Interviewer: The target is a DUF1508 domain-containing protein from Planctomycetaceae.

Target sequence: MKSLFATTHARVYGTSDAWRFSNQARAGETFQKCNIQLIIEGDDESRYFLIVSPEGFFVADTWHESLDAAQDEAERVLGVTREDWTE

Starting minibinder: GIEYIWKRFTLEPDAIEFIAKLARKKFGSKVADALEKYLKKNPKIVVPIPVEVFEGVKNKKKISVKEIGKYMSEEALLQRAMRKLRIALAQ

A model of the two together, with the target as the first chain:
């Protein structure tokens, strides 16, 4: 079991019931700039969860087959780099 | 790449029963019974919805086993439910 941690800031679009990241609004969407806490948990046998916790919104996660895949997703969506992760 | 919206749904009874079945196979009856009891009292789950299909489901509040399978693998679903239980038991 590994746990890696990172933090960043991002625009969060949506409401208390549904939210997303992006720099592009859809019609009628507003955004909030939020502190985002990220956790990667898992190992090669149990696979990896990327856990994403925007301040003020419910926690979400994605499932990934490898640590590299989880880190790649965080980088793609939030710009979090390998150097940003700590144990 | 695909962009996702994270949406909360209430699990319908068939989805709760299905998750408990997955837990029984992987972790045994004691864990499965605990998870089912927890989910009956706390049936909210977060599901990743592709942005391009969100308008078709944005007003849905409940989700069945068939519907959730469109968005999540069985493994991801089981692990997410198990995380909710582990967090609850730690308190």
């Amino acid at each position: 079991m590994k746990s890696l941690f990172a933090t960043t800031h991002a625009r969060v679009y949506g409401t208390s019931d549904a939210w997303r990241f992006s720099n592009q609004a859809r019609a009628g969407e507003t955004f909030q700039k939020c502190n985002i806490q990220l956790i990667i948990e898992g190992d090669d046998e149990s696979r990896y969860f990327l856990i994403v916790s925007p301040e003020g919104f419910f926690v979400a996660d994605t499932w990934h087959e490898s640590l590299d895949a989880a880190q790649d997703e965080a980088e793609r969506v939030l710009g979090v780099t390998r150097e940003d992760w700590t144990e | 790449g695909i962009e996702y919206i994270w949406k909360r749904f209430t699990l319908e009874p068939d989805a709760i029963e299905f998750i408990a079945k997955l837990a029984r196979k992987k972790f045994g009856s004691k864990v499965a019974d605990a998870l089912e009891k927890y989910l009956k009292k706390n049936p909210k789950i977060v599901v990743p919805i592709p942005v391009e299909v969100f308008e078709g489901v944005k007003n849905k509040k409940k989700i069945s086993v068939k519907e959730i399978g469109k968005y999540m693998s069985e493994e991801a679903l089981l692990q997410r439910a198990m995380r909710k239980l582990r967090i609850a038991l730690a308190q």

Designer: All structures and binding effects here are computed predictions, not laboratory measurements.

Interviewer: The first trial changes the binder's lysine 7 to arginine and glutamine 79 to histidine. What happens?

Designer: Predicted binding is about the same, so the start remains the current lead. Arginine rests against target Ala18 as lysine does. His79 keeps glutamine's contact with target Phe49 and also reaches Trp63, with no evident benefit from the pair.

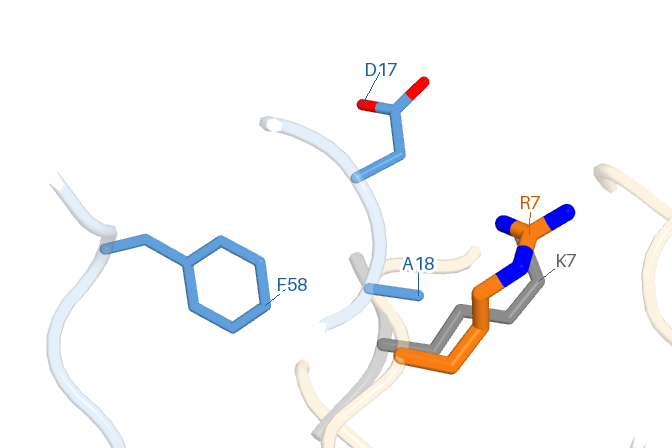
Binder lysine 7 (gray) to arginine (orange), with target Asp17, Ala18 and Phe58 (blue). Here and below, any dashes link polar atoms that lie close in one sampled model; some don't hold up in repeat predictions, and the text doesn't count them.

Interviewer: What about glutamate 75 to isoleucine, in the binder's fifth helix?

Designer: It ties in silico. Glutamate only grazes target Arg47 and Trp63, while isoleucine settles against Trp63, a contact that seems to add little.

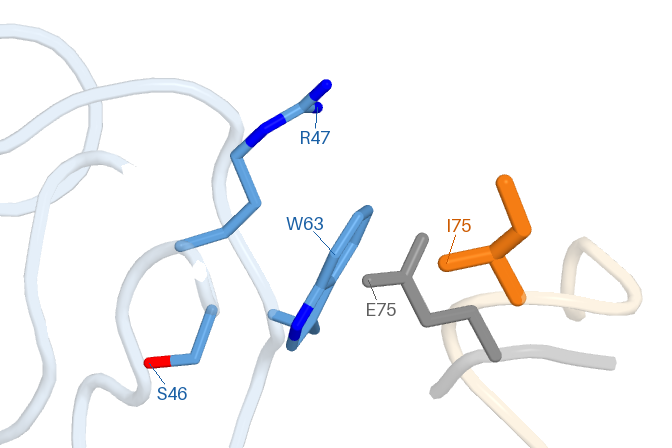
Glutamate 75 to isoleucine, with target Ser46, Arg47 and Trp63.

Interviewer: And glutamate 3 to aspartate together with arginine 83 to glycine?

Designer: That is a predicted loss. The shorter Asp3, in a binder loop, gives up a salt bridge to target Arg20 and a hydrogen bond to Ser22. In the fifth helix, Gly83 loses arginine's salt bridge to target Glu41 and its packing against Ile51. Binder Arg8 also loses its bridge to target Asp17. This trial alone cannot divide the blame.

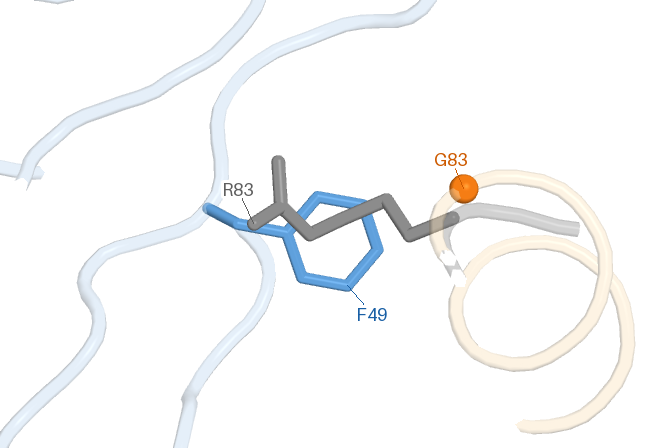
Arginine 83 to glycine near target Phe49, with the old binder overlaid on the new pose.

Interviewer: How does arginine 80 to phenylalanine fare, in that same helix?

Designer: No real change is predicted. Arginine forms a salt bridge with target Asp61 and hydrogen-bonds to its backbone. The ring instead lies against target Phe49, Asp61, Thr62 and Trp63, while new salt bridges join binder Glu3 to target Arg26 and binder Arg83 to target Asp61. These exchanges may cancel out.

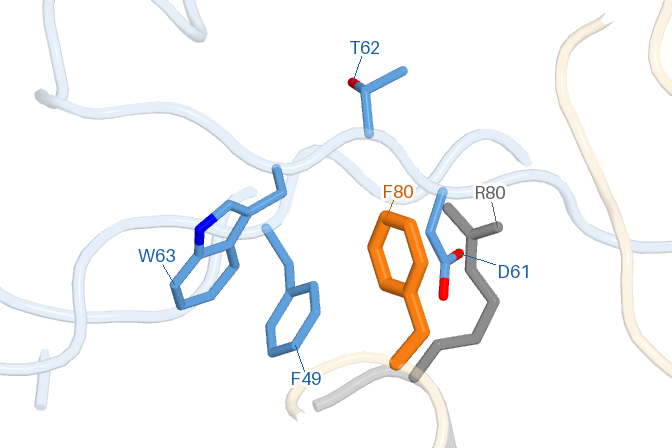
Arginine 80 to phenylalanine, with target Phe49, Asp61, Thr62 and Trp63.

Interviewer: What does glutamate 3 to tyrosine do?

Designer: It comes out level in silico. Tyrosine gives up the bonds to target Arg20 and Ser22 and merely brushes Phe21, Asn23 and Arg76. Binder Val51 also leaves target Arg26. The polar contacts of Glu3 therefore look dispensable.

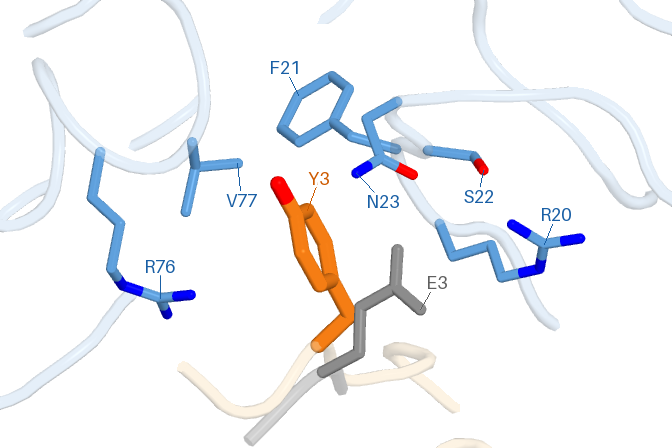
Glutamate 3 to tyrosine, with target Arg20, Phe21, Ser22, Asn23 and Arg76.

Interviewer: And valine 46 to tyrosine, on the binder's second strand?

Designer: That is expected to hurt. Valine touches target Phe58, whereas tyrosine stretches along Phe58, Val59, Ala60 and Asp61, hydrogen-bonding to the last. Binder Arg80 stops packing against Asp61, so the large ring may be crowding a neighbor.

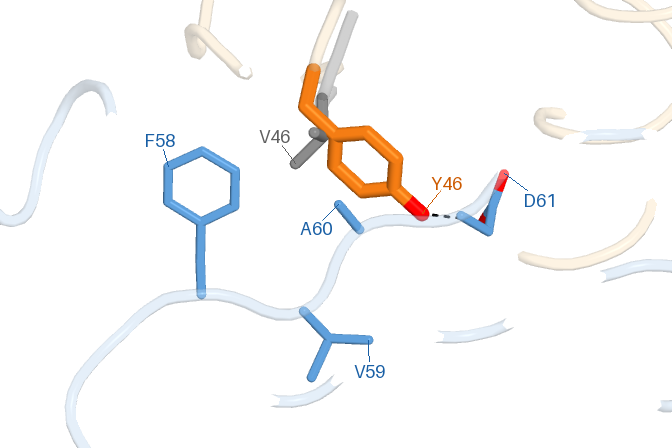
Valine 46 to tyrosine, with target Phe58, Val59, Ala60 and Asp61.

Interviewer: What about lysine 7 to tyrosine, on the first strand?

Designer: Predicted binding holds steady. Tyrosine keeps the contact with target Ala18 and adds Asp17, and binder Glu3 pairs with target Arg26, all without apparent advantage.

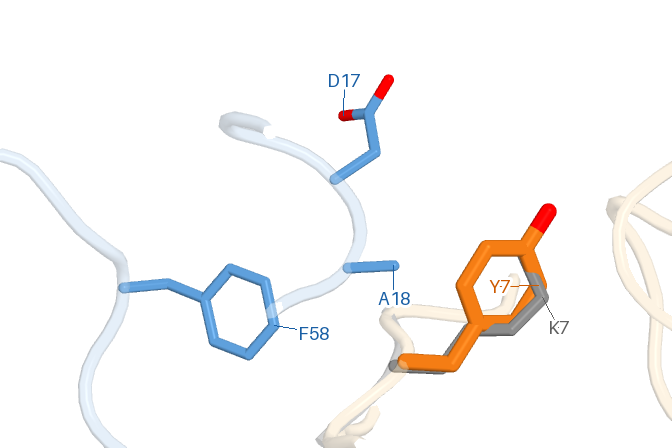
Lysine 7 to tyrosine, with target Asp17, Ala18 and Phe58.

Interviewer: And glutamate 75 to glutamine?

Designer: The prediction is neutral. Like isoleucine, glutamine leans on target Trp63, which glutamate hardly reaches. This position seems to accept charged, polar and hydrophobic side chains alike.

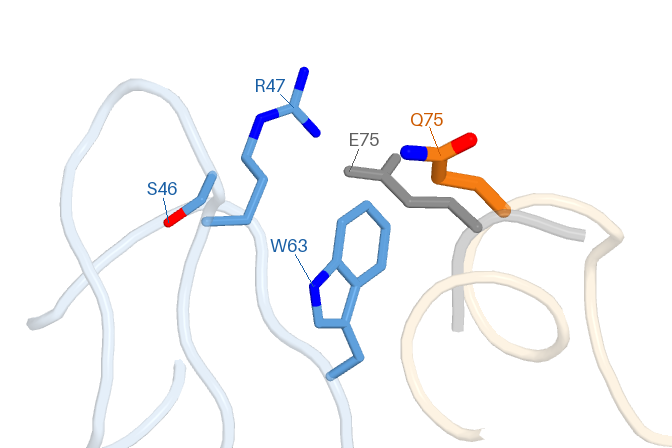
Glutamate 75 to glutamine, with target Ser46, Arg47 and Trp63.

Interviewer: What happens with arginine 83 to glycine alone?

Designer: It underperforms in silico. Without a side chain, the position loses both the salt bridge to target Glu41 and the packing against Ile51. Glycine can also destabilize a helix. This mutation could account for the earlier paired loss.

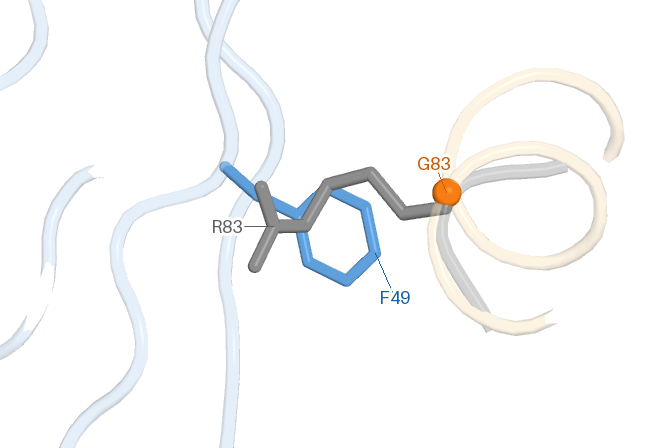
Arginine 83 to glycine beside target Phe49, with the old binder superimposed on the new pose.

Interviewer: How about isoleucine 5 to valine, on the first strand?

Designer: It is predicted to bind better and becomes the current lead. Both side chains sit against target Ala18, Trp19 and Arg20. Meanwhile binder Arg8 loses its bridge to target Asp17, and binder Val51 its contact with target Arg26, so the contacts do not explain the gain. Valine keeps the branched shape that suits strands and perhaps fits more easily.

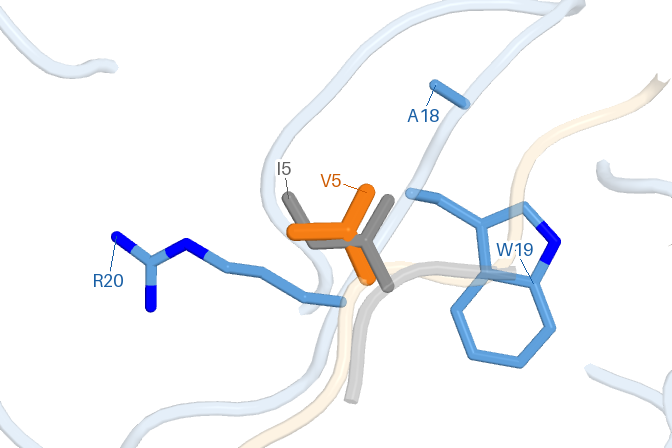
Isoleucine 5 to valine, with target Ala18, Trp19 and Arg20.

Interviewer: With Val5 carried forward, what does arginine 83 to isoleucine do?

Designer: The result is a predicted loss. Isoleucine retains contact with target Phe49 but neither reaches Ile51 nor pairs with Glu41. Binder Ile2 also loses a backbone hydrogen bond to target Arg76, although binder Arg8 regains its bridge. A short hydrophobic side chain seems insufficient here.

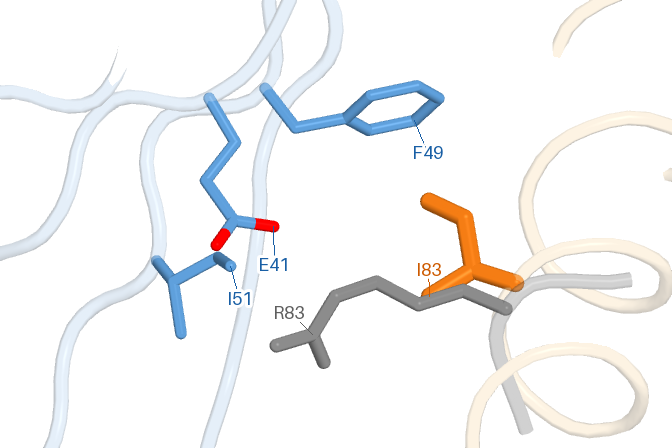
Arginine 83 to isoleucine, with target Glu41, Phe49 and Ile51.

Interviewer: And arginine 8 to isoleucine with arginine 80 to lysine?

Designer: Together they are expected to help, and both join the current lead. On the first strand, Ile8 loses arginine's hydrogen bond to the backbone of target Ser16, keeps the backbone pairing with Asp17 and the contact with Phe58, and adds packing against Asp17. Lys80 preserves arginine's interactions with target Asp61. Isoleucine may suit a strand beside an aromatic ring, but neither mutation is tested alone.

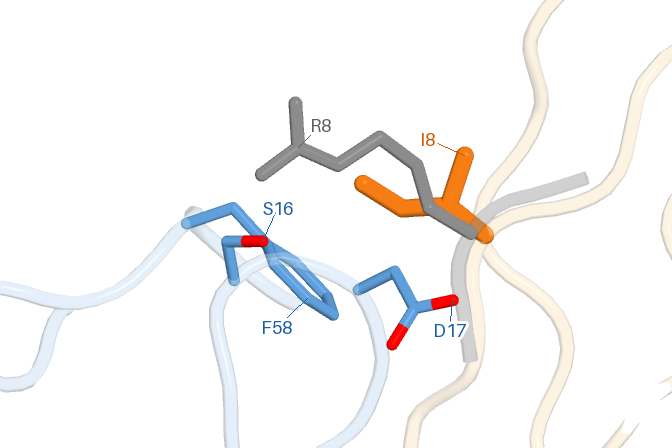
Arginine 8 to isoleucine, with target Ser16, Asp17 and Phe58.

Interviewer: How does lysine 7 to tyrosine fare in this background?

Designer: It makes no clear difference in silico, so lysine stays. Here Lys7 forms a salt bridge with target Asp17. Tyrosine gives that up and keeps only the Ala18 contact, suggesting that the bridge matters little.

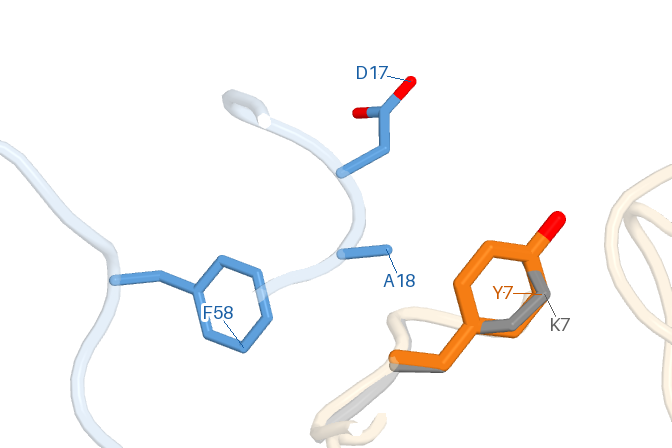
Lysine 7 to tyrosine, beside target Asp17, Ala18 and Phe58.

Interviewer: What about glycine 1 to asparagine?

Designer: Predicted binding is essentially unchanged. At the binder's tip, either residue only skims target Arg76.

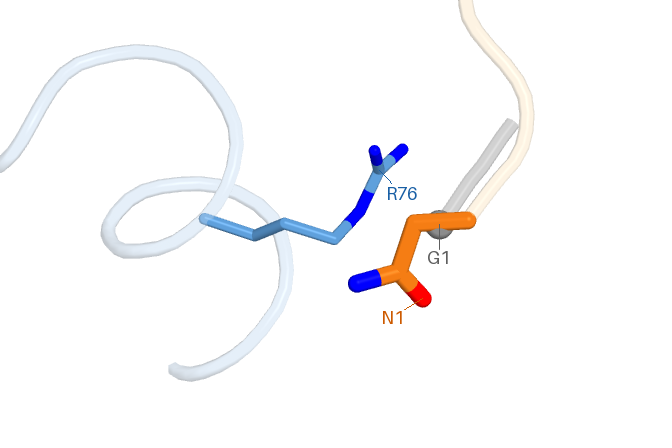
Glycine 1 to asparagine, with target Arg76.

Interviewer: And arginine 83 to aspartate?

Designer: That is predicted to bind far worse. Aspartate still touches target Phe49, but loses the Ile51 contact and replaces the salt bridge with a negative charge near Glu41 and Asp61. Binder Lys80 loses its hydrogen bond to the Asp61 backbone, and a new bridge from binder Arg86 to Glu41 does not rescue the design. Repulsion probably explains why this loss is larger than with glycine or isoleucine.

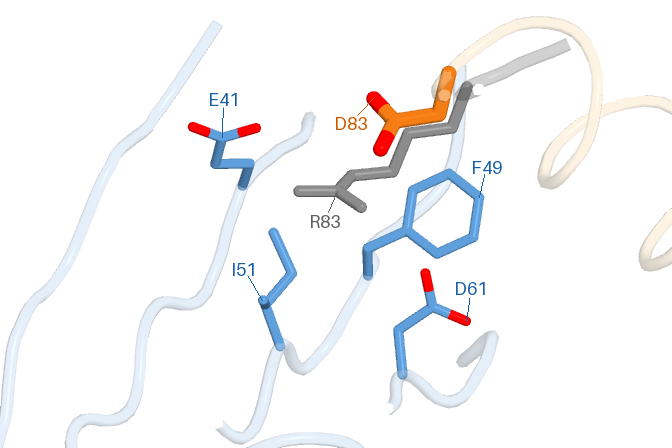
Arginine 83 to aspartate, with target Glu41, Phe49, Ile51 and Asp61.

Interviewer: What does tryptophan 6 to methionine do, on the first strand?

Designer: It outperforms the current lead in silico and is kept. Methionine preserves the backbone pairing with target Trp19 and the packing against Trp19, Phe58 and Ala60, while letting go of Thr62. A flexible hydrophobic chain may fit this patch better than a rigid ring, though the contacts alone do not establish that.

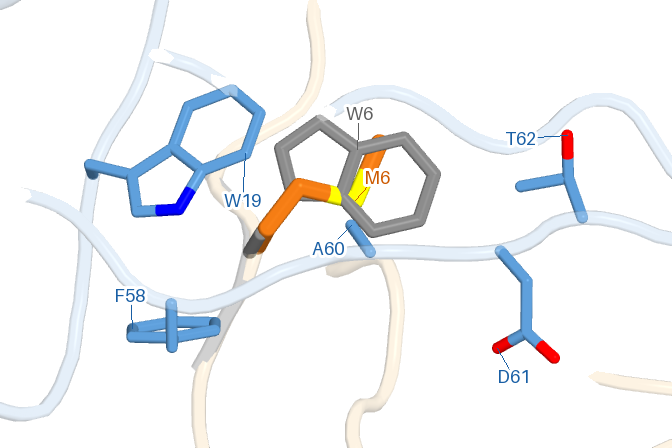
Tryptophan 6 to methionine, with target Trp19, Phe58, Ala60, Asp61 and Thr62.

Interviewer: Which design ranks highest overall?

Designer: The one carrying Val5, Met6, Ile8 and Lys80. It is predicted to bind far better than the start, and its interface is modelled with confidence.

Final sequence: GIEYVMKIFTLEPDAIEFIAKLARKKFGSKVADALEKYLKKNPKIVVPIPVEVFEGVKNKKKISVKEIGKYMSEEALLQKAMRKLRIALAQ

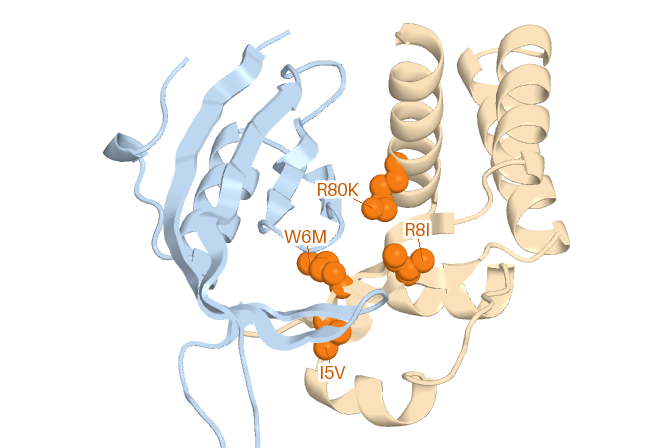
The final complex, with the target pale blue, the binder pale orange and side chains that differ from the start as orange spheres.

Interviewer: So what does this target want from a binder?

Designer: The predictions favor a strand whose backbone pairs with target Trp19 and Asp17 through binder positions 6 and 8. Moderately sized hydrophobic side chains suit it: Val5 against target Ala18 and Arg20, Met6 against Trp19, Phe58 and Ala60, and possibly Ile8 against Phe58. Beside that patch, binder position 46 does better with compact valine than with tyrosine.

They also favor a helix presenting long, positive side chains to the target's acidic residues. Binder Arg83 is the clearest case, lying against target Phe49 and Ile51 and pairing with Glu41 or, in the final model, Asp61. Binder Lys80 also engages Asp61, though phenylalanine is tolerated there in the starting design. Binder positions 1, 3, 7, 75 and 79 appear tolerant of the changes tried. The predictions argue against bulk at 46, a shorter side chain at 83 and, above all, negative charge there facing target Glu41 and Asp61.